# Tuning an antibody Fv against the Kunitz inhibitor PPTI

The target was PPTI, a Kunitz-type serine protease inhibitor from Pseudocerastes persicus. The site combined a short N-terminal helix with neighboring loops, one of them rich in glycine.

Target sequence: EDRPKFCYLPDDPGVCKAHIPRFYYNPASNKCKEFIYGGCGGNANNFETRAECRHTCVASRKGGPRRP

Starting Fv: VH: EVQLVQSGAEVKKPGSSVKVSCKASGGTFREYAFSWVRQAPGQGLEWMGGILPIYGLTNYAQKFQGRVTITADESTSTAYMELSSLRSEDTAVYYCARLPLSEQFLLDSWGQGTLVTVSS VL: NFMLTQPHSVSESPGKTVTISCTRSSGSIIRNNVYWYQQRPGSAPTTVIYRNNKRPSGVPDRFSGSIDSSSNSASLTISGLKTEDEADYYCQSFDDIEFVIVFGGGTKLTVL

In silico complex, binder last:
Amino acid sequence: EDRPKFCYLPDDPGVCKAHIPRFYYNPASNKCKEFIYGGCGGNANNFETRAECRHTCVASRKGGPRRP
Amino acid sequence: EVQLVQSGAEVKKPGSSVKVSCKASGGTFREYAFSWVRQAPGQGLEWMGGILPIYGLTNYAQKFQGRVTITADESTSTAYMELSSLRSEDTAVYYCARLPLSEQFLLDSWGQGTLVTVSS
Amino acid sequence: NFMLTQPHSVSESPGKTVTISCTRSSGSIIRNNVYWYQQRPGSAPTTVIYRNNKRPSGVPDRFSGSIDSSSNSASLTISGLKTEDEADYYCQSFDDIEFVIVFGGGTKLTVL
Repeated sequence: EDRPKFCYLPDDPGVCKAHIPRFYYNPASNKCKEFIYGGCGGNANNFETRAECRHTCVASRKGGPRRP
Repeated sequence: EVQLVQSGAEVKKPGSSVKVSCKASGGTFREYAFSWVRQAPGQGLEWMGGILPIYGLTNYAQKFQGRVTITADESTSTAYMELSSLRSEDTAVYYCARLPLSEQFLLDSWGQGTLVTVSS
Repeated sequence: NFMLTQPHSVSESPGKTVTISCTRSSGSIIRNNVYWYQQRPGSAPTTVIYRNNKRPSGVPDRFSGSIDSSSNSASLTISGLKTEDEADYYCQSFDDIEFVIVFGGGTKLTVL
């Protein structure tokens, strides 16, 4: 399965001005990194936990022989 | 200074294909995405698709899926759009536009446009 | 996906203020950033507003952008109108799930 295309979007705090720690996928490093989210708007490259970010944008590329 | 220079105007028959080029200068090619936008005479802007060369990603508007192919050649800093099975309603000015990776939906620089006329 | 609806045309006198609306048909206007482009006849578009309300370098501060979630719309406001502002204006947004760019239908601004 291919990584979702929104994983290639930049981290985007959106239009609101809250201070909410979130995670985004960085394609250059193939890692999930922290950023500060404003609370509304932005884009789909935005996860509440690093684990969710990794599951969505990192782990699925290696899903081959682990289970067959 | 960034410039996008497109290939010249073309006159095509229905059923043929056209390939328009867009040479980027002034900047690092792999730091940008590229989109193609067309504008029929007297009409608005219509997004066709785009490419993110550094990751090899393409995406196309559903209307053009199956007819459009967008490619890029980093060695010549050139993006391409090929539209096949041309019809008279494909007559338009075709623009390329550059999008920075940090603002991937902002078309921050545009080429001069390429008029493609489809007539029998 | 959604549509962005703009008035077909607007007009106003030099020195006055005009507002061009951009209404989103489904989903919230604040979900995705809005951009505004100016296109003069025979020319390629140029950016006048990005990220809802920010101006690129070289764009006069009489151009401003805003978002109104209650009407689900964005607006481009041009104060101190000059004859060189006569152009077509397009709003633009995106669907980050489907990875597509959406333009409004465009608005012809006439400065009388």

Every structure and binding effect here is a computed prediction, with nothing measured. Numbering is sequential along each chain rather than following an antibody scheme. Binder residues are labeled VH or VL, and residues without a chain label are PPTI's.

In the starting model, VH Y55 and VH L57 rested against Y8, while VH N59 and the VH T58 backbone hydrogen-bonded to K5. VH Q104, VH F105, VL I97 and VL F99 covered the nonpolar patch of F6, L9 and P10. VL N33 and VL R51 engaged D12, and VL D96 bonded to the A44 backbone. Each mutant was built on the current lead, initially this Fv, and substitutions were kept only where stated.

## Mutant 1

Binding-wise, the variant with N to H at VL position 32 was predicted to be impaired. This CDR-L1 asparagine had only grazed G42, and histidine similarly grazed G41. VL I30 gained a backbone hydrogen bond to G41, but VH E103 now sat near D12 and VL K54 near K17. Those like-charge pairings may have contributed to the loss.

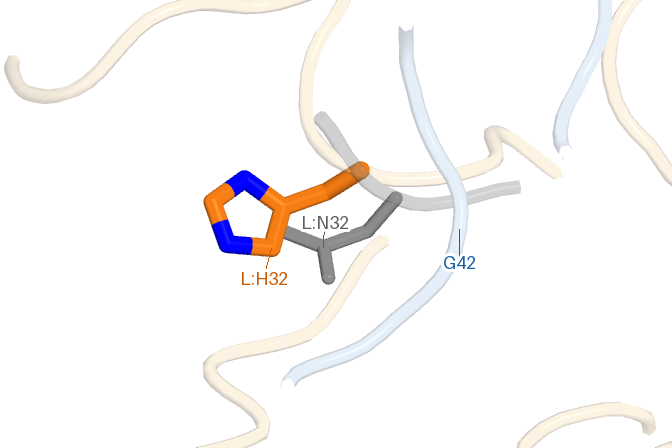
VL N to H at position 32 beside G42, with the old side chain gray, the new one orange and the target blue. Here and below, any dashes link polar atoms that lie close in one sampled model; the text counts only contacts that most of the models share.

## Mutant 2

L to G at VH position 99 plus N to T at VL position 53, compared with the current lead, produced tighter predicted binding. Neither position, in CDR-H3 and CDR-L2 respectively, held a steady contact before or after. A backbone hydrogen bond appeared between VL R31 and G42, suggesting an indirect effect on how the loops settled. Both substitutions were carried forward, with their separate contributions unknown.

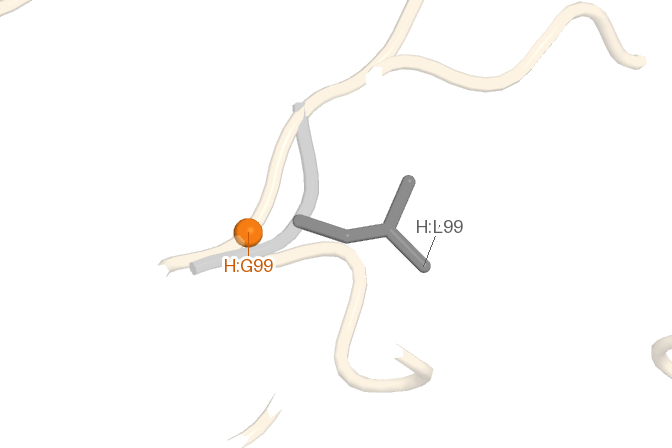
VH L to G at position 99, with no target residue close enough to draw.

## Mutant 3

Next came R to S at VL position 31, and the result was modeled as a looser binder than the current lead. The backbone hydrogen bond to G42 gave way to faint contact with G41 and G42. Serine has the same backbone groups, so the side chain may have influenced where CDR-L1 sat.

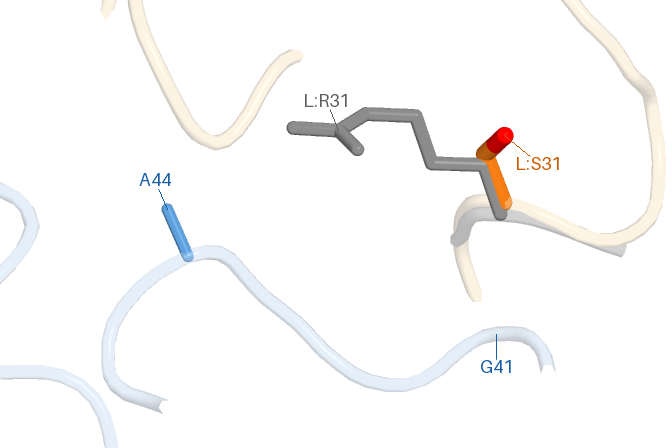
VL R to S at position 31, with G41 and A44.

## Mutant 4

In predicted binding, the variant with R to H at VL position 51 and F to V at VL position 99 was probably impaired. Histidine, shorter and mostly neutral, gave up arginine's salt bridge to D12 and merely brushed V15. Valine still met K5, F6 and L9, though it offers less surface than phenylalanine. Either substitution could have mattered.

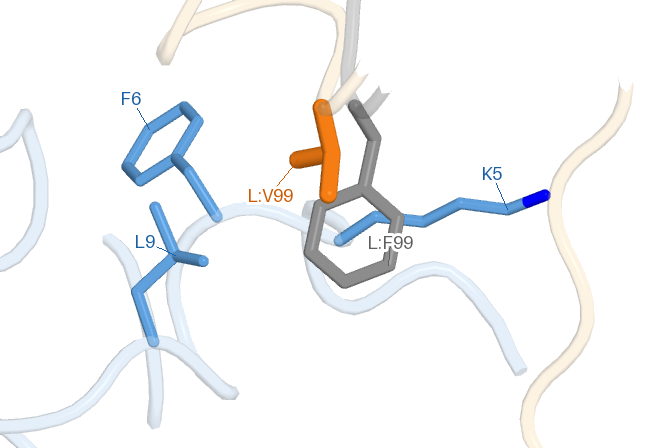
VL F to V at position 99, with K5, F6 and L9.

## Mutant 5

L to E at VH position 101, Q to F at VH position 104 and N to H at VL position 32 together produced looser computed binding than the current lead. VH E101 skimmed P10 as leucine had, VH F104 retained the packing against L9 and P10, and VL H32 had no steady partner. D12 lost its hydrogen bond from VL N33 and had VH E103 nearby, so a less favorable setting for that acid was one possible cause.

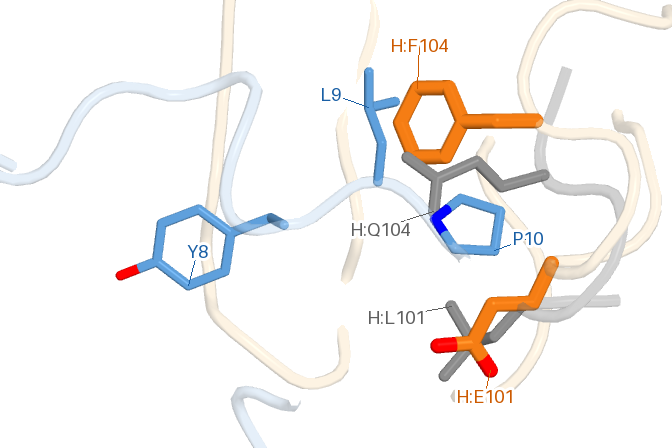
VH Q to F at position 104 and L to E at position 101, with Y8, L9 and P10.

## Mutant 6

Under evaluation were D to G at VH position 108, R to G at VL position 31 and I to V at VL position 101, giving a predicted binder about as tight as the current lead. Only VL position 31 touched PPTI, and glycine there lost the backbone bond to G42. That bond was apparently dispensable here, unless the other substitutions compensated.

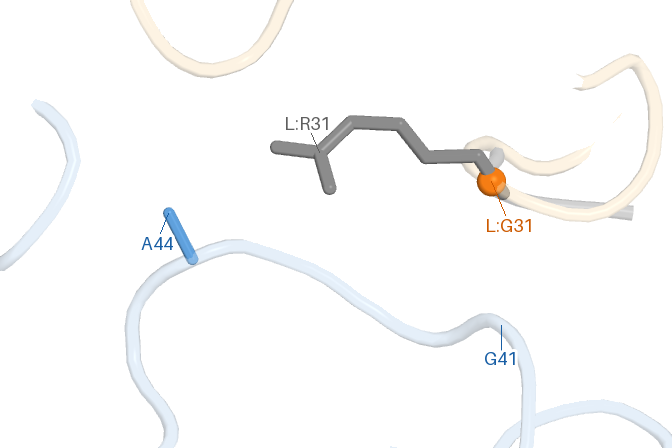
VL R to G at position 31, with G41 and A44.

## Mutant 7

Binding-wise, the VH variant with L to F at position 101, Q to K at position 104 and D to G at position 108 was predicted to be severely impaired. VH F101 gained packing against L9 and P10, VH K104 traded L9 for a salt bridge to D12, and VH G108 stayed out of contact. Meanwhile, CDR-L1 lost contacts with C40, G42 and D12. The larger CDR-H3 side chains may have made their gains at that loop's expense.

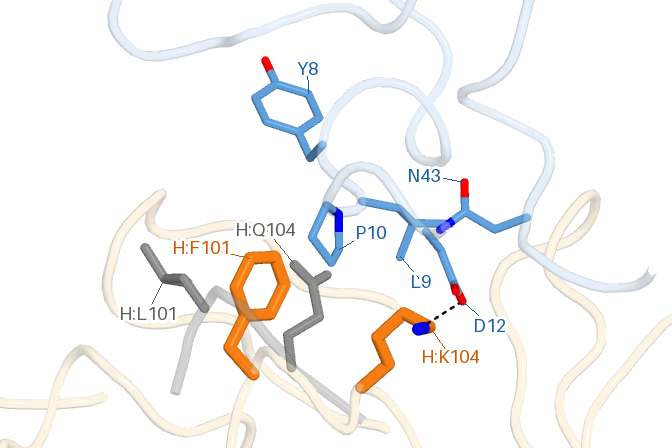
VH Q to K at position 104 and L to F at position 101, with L9, P10, D12 and N43.

## Mutant 8

L to W at VH position 101, Q to L at VH position 104 and D to Q at VL position 96 produced far looser modeled binding than the current lead. Tryptophan leaned on P10, while the new leucine left P10 and hardly reached L9. VL Q96 kept the A44 backbone bond and added packing. However, VH T58 lost its bond to K5 and VH N59 its packing there, hinting that the combination disturbed CDR-H2.

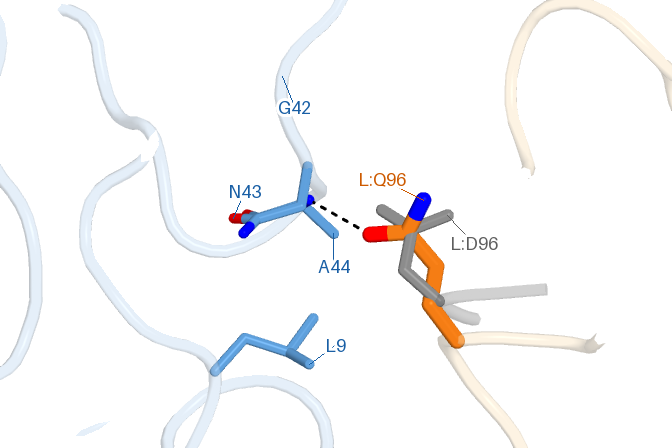
VL D to Q at position 96, with L9, G42, N43 and A44.

## Mutant 9

Here it was D to L at VL position 96 with I to Y at VL position 97, and the result was a far looser predicted binder. Aspartate had engaged N43 and the A44 backbone, with isoleucine lightly touching F6 and A44. The mutant could not be placed reliably, so its contacts were unknown. Lost polarity or added bulk in CDR-L3 could have been responsible.

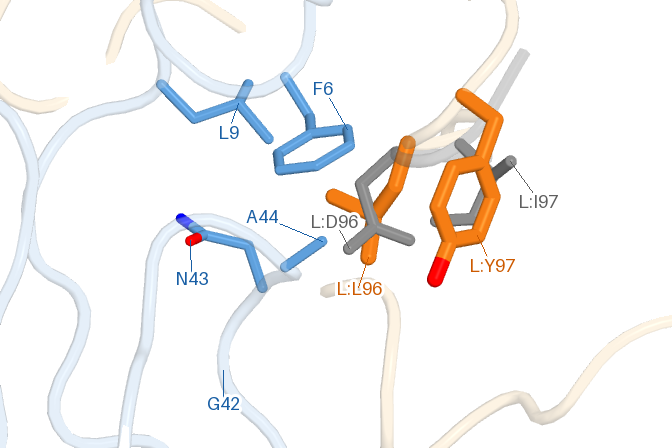
VL D to L at position 96 and I to Y at position 97, with F6, L9, N43 and A44.

## Mutant 10

With S to T at VH position 102, R to H at VL position 51 and I to N at VL position 97, computed binding was greatly impaired. Threonine kept a slight contact with P10, as asparagine did with F6 and A44. The clearest direct loss was again the salt bridge from VL R51 to D12. That made histidine a suspect, although it was never tested alone.

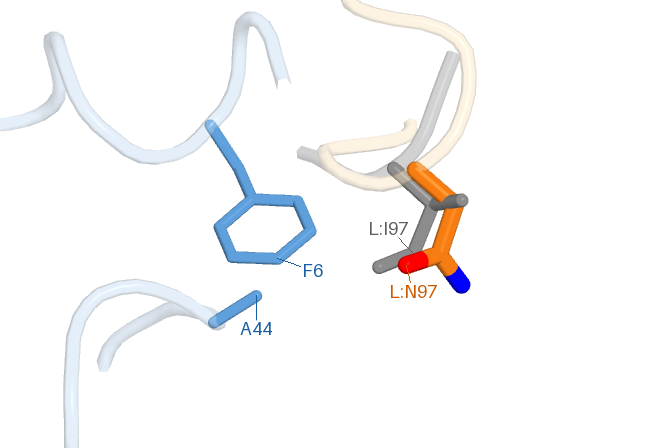
VL I to N at position 97, with F6 and A44.

## Mutant 11

N to Y at VL position 33, compared with the current lead, produced roughly equivalent predicted binding. Tyrosine preserved the hydrogen bond to D12, packed against that residue and bonded to the G42 backbone. Losses elsewhere may have canceled these gains, as VH Q104 lost its packing with P10, VL I30 its packing with C40 and VL R31 its bond to G42.

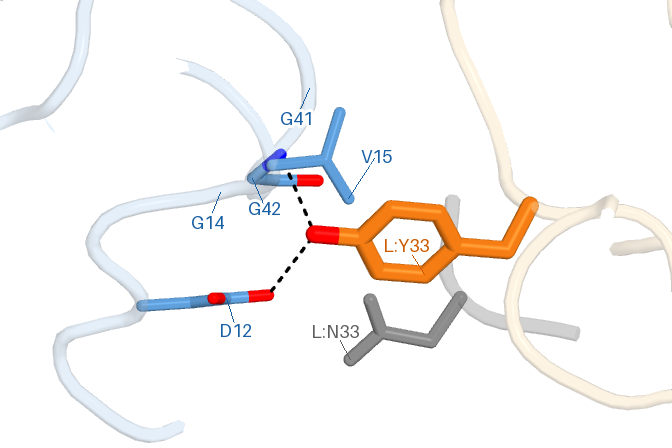
VL N to Y at position 33, with D12, G14, V15, G41 and G42.

## Mutant 12

This mutant combined Q to F at VH position 104, R to L at VL position 31 and N to W at VL position 52, and was modeled as a looser binder. Phenylalanine maintained contact with L9 and P10, and tryptophan turned a glancing contact with V15 into packing. Leucine lost the G42 backbone bond, and D12 again lost its VL N33 bond while VH E103 drew near. Extra nonpolar surface seemed insufficient compensation.

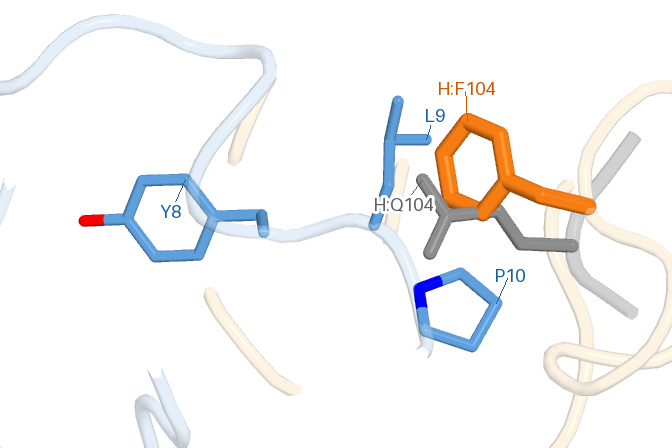
VH Q to F at position 104, with Y8, L9 and P10.

## Mutant 13

Binding-wise, the variant with Q to F at VH position 104 and I to G at VL position 30 was predicted to be essentially unchanged. Phenylalanine covered L9 and P10 as glutamine had, while glycine gave up packing against V15 and C40. New contacts from VL R31 to N43 and VL R51 to the G14 backbone may have compensated. The changes around D12 seen in mutants 5 and 12 recurred, so they alone could not explain those losses.

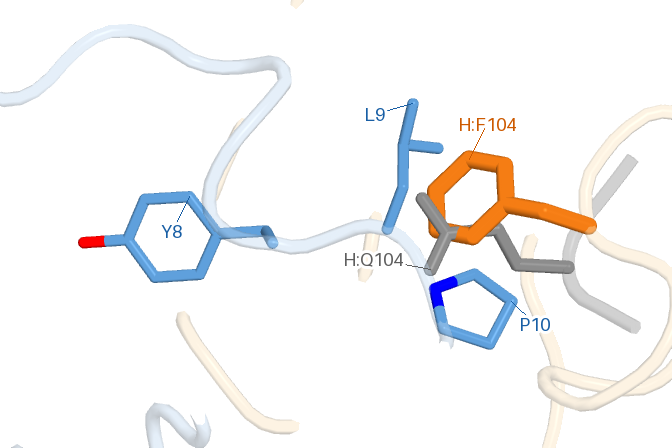
VH Q to F at position 104, beside Y8, L9 and P10.

## Mutant 14

Q to N at VH position 104, compared with the current lead, produced slightly tighter predicted binding. Shorter by one methylene, asparagine let go of L9, stayed against P10 and hydrogen-bonded to D12 and N43. Its amide seemed better placed for those polar partners. CDR-L1 also shifted, exchanging its bonds to G42 and D12 and its C40 packing for a backbone bond from VL I30 to G41. This became the current lead.

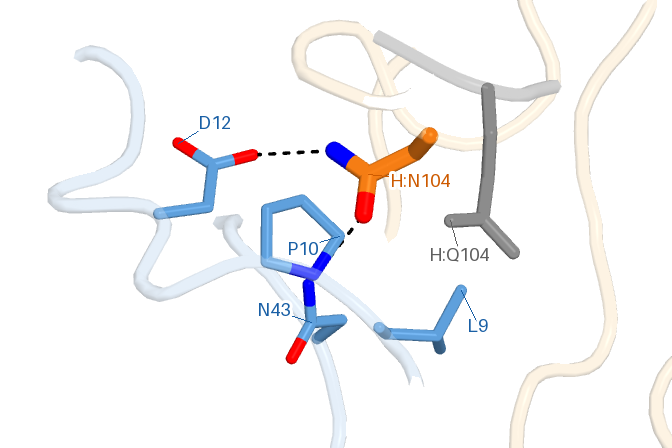
VH Q to N at position 104, with the old binder overlaid on the new pose near L9, P10, D12 and N43.

## Mutant 15

Under evaluation were G to D at VH position 56, D to G at VH position 108 and I to V at VL position 101, and the result was computed to bind about as tightly as the current lead. None of these positions contacted PPTI steadily, before or after. Packing was mostly redistributed, with VL F94 replacing VH F105 against L9 and VH N104 shifting from P10 to N43.

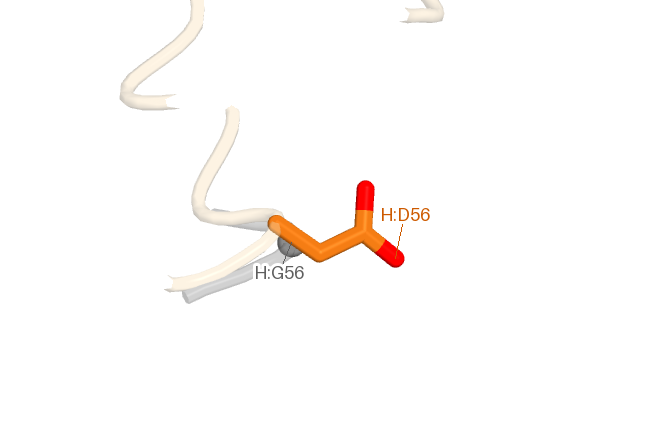
VH G to D at position 56, with no target residue close enough to draw.

## Mutant 16

With just G to D at VH position 56 and I to V at VL position 101, predicted binding was about unchanged. Both positions remained without steady contacts, and the same exchanges occurred around L9 and P10. Comparison with mutant 15 suggested that VH position 108 mattered little here.

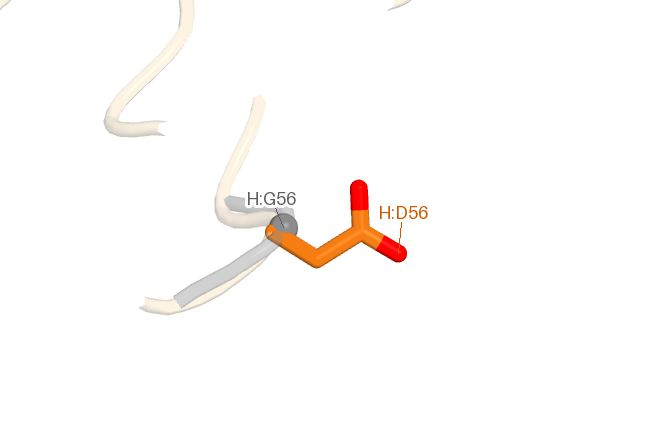
VH G to D at position 56, with no target residue in drawing range.

## Mutant 17

R to S at VL position 31, compared with the current lead, produced about equivalent modeled binding. Arginine now only brushed G41, G42 and A44, and serine still brushed both glycines. The same substitution had hurt in mutant 3, but this lead already lacked the G42 backbone bond, so there was plausibly less to lose.

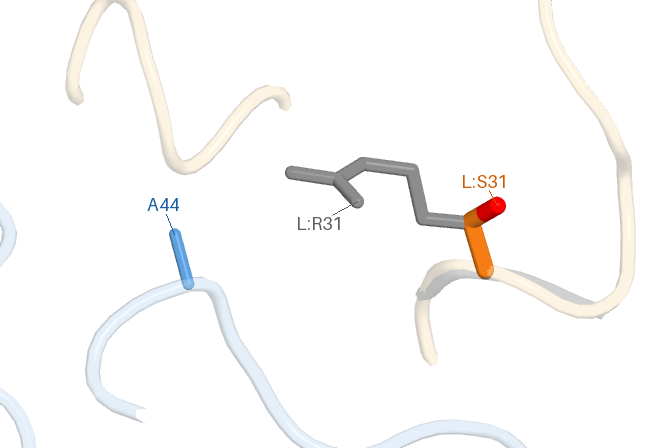
VL R to S at position 31, with A44.

## Mutant 18

Next was R to S at VL position 31 together with I to V at VL position 101, giving a looser predicted binder than the current lead. Serine again skimmed the glycines, and valine, like isoleucine, had no steady contact. VH F105 lost its L9 packing and VL K54 approached the like-charged K17, although VL N33 regained its bond to D12. Both substitutions had been tolerated in other mutants, and the contacts did not clearly explain their joint cost.

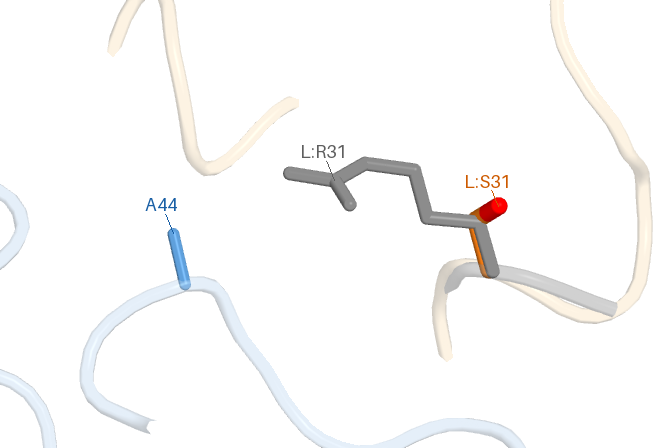
VL R to S at position 31, beside A44.

## Mutant 19

Binding-wise, the variant with Y to D at VH position 32, G to D at VH position 56 and V to T at VL position 100 was predicted to be slightly improved. None of the old or new residues held a steady contact, though VH L101 took over the P10 packing from VH N104. Added acids might suit this net-positive target at long range, but the contacts gave no clear explanation. All three substitutions were kept.

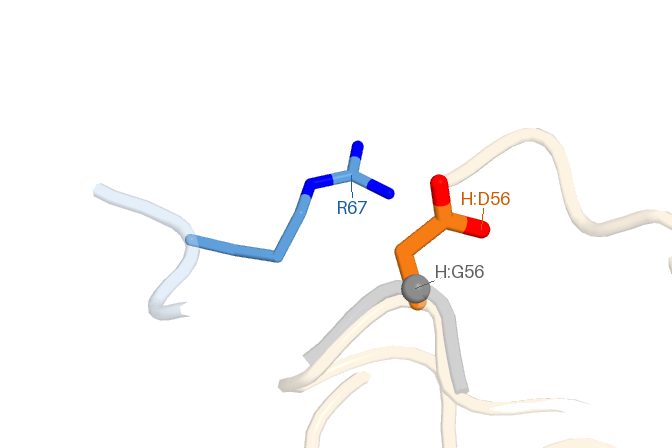
VH G to D at position 56, with R67.

## The final design and what PPTI wants

Mutant 19 was the best overall, with a confidently modeled interface and far better predicted binding than the start. It carried the substitutions of mutants 2, 14 and 19.

Final Fv: VH: EVQLVQSGAEVKKPGSSVKVSCKASGGTFREDAFSWVRQAPGQGLEWMGGILPIYDLTNYAQKFQGRVTITADESTSTAYMELSSLRSEDTAVYYCARGPLSENFLLDSWGQGTLVTVSS VL: NFMLTQPHSVSESPGKTVTISCTRSSGSIIRNNVYWYQQRPGSAPTTVIYRNTKRPSGVPDRFSGSIDSSSNSASLTISGLKTEDEADYYCQSFDDIEFTIVFGGGTKLTVL

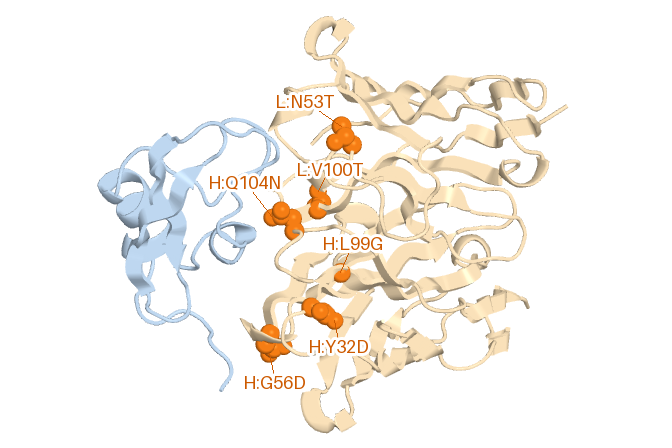
The final complex, with PPTI pale blue, the binder pale orange and side chains that differ from the start as orange spheres.

The predictions favored aromatic and aliphatic side chains over the helix and adjoining loop: VH Y55 and VH L57 on Y8, VL I97 and VL F99 on F6, VH F105 on L9 and VH L101 on P10. Around them, they favored hydrogen bonds from VH N59 and the VH T58 backbone to K5, from VL D96 to the A44 backbone, and from a short amide at VH position 104 to D12 and N43. That asparagine was the only improvement isolated to one substitution. VH R30 and the VL I30 backbone added bonds to the backbones of P68 and G41, respectively.

The predictions disfavored combinations that put large aromatics at VH position 101 or replaced VL D96, VL I97 or VL R51, although that arginine's salt bridge was not among the final contacts. Histidine at VL position 32 was unfavorable even alone. Overall, the models favored preserving the nonpolar core, keeping its polar neighbors compact and exploring positions outside direct contact, where most of the retained substitutions lay.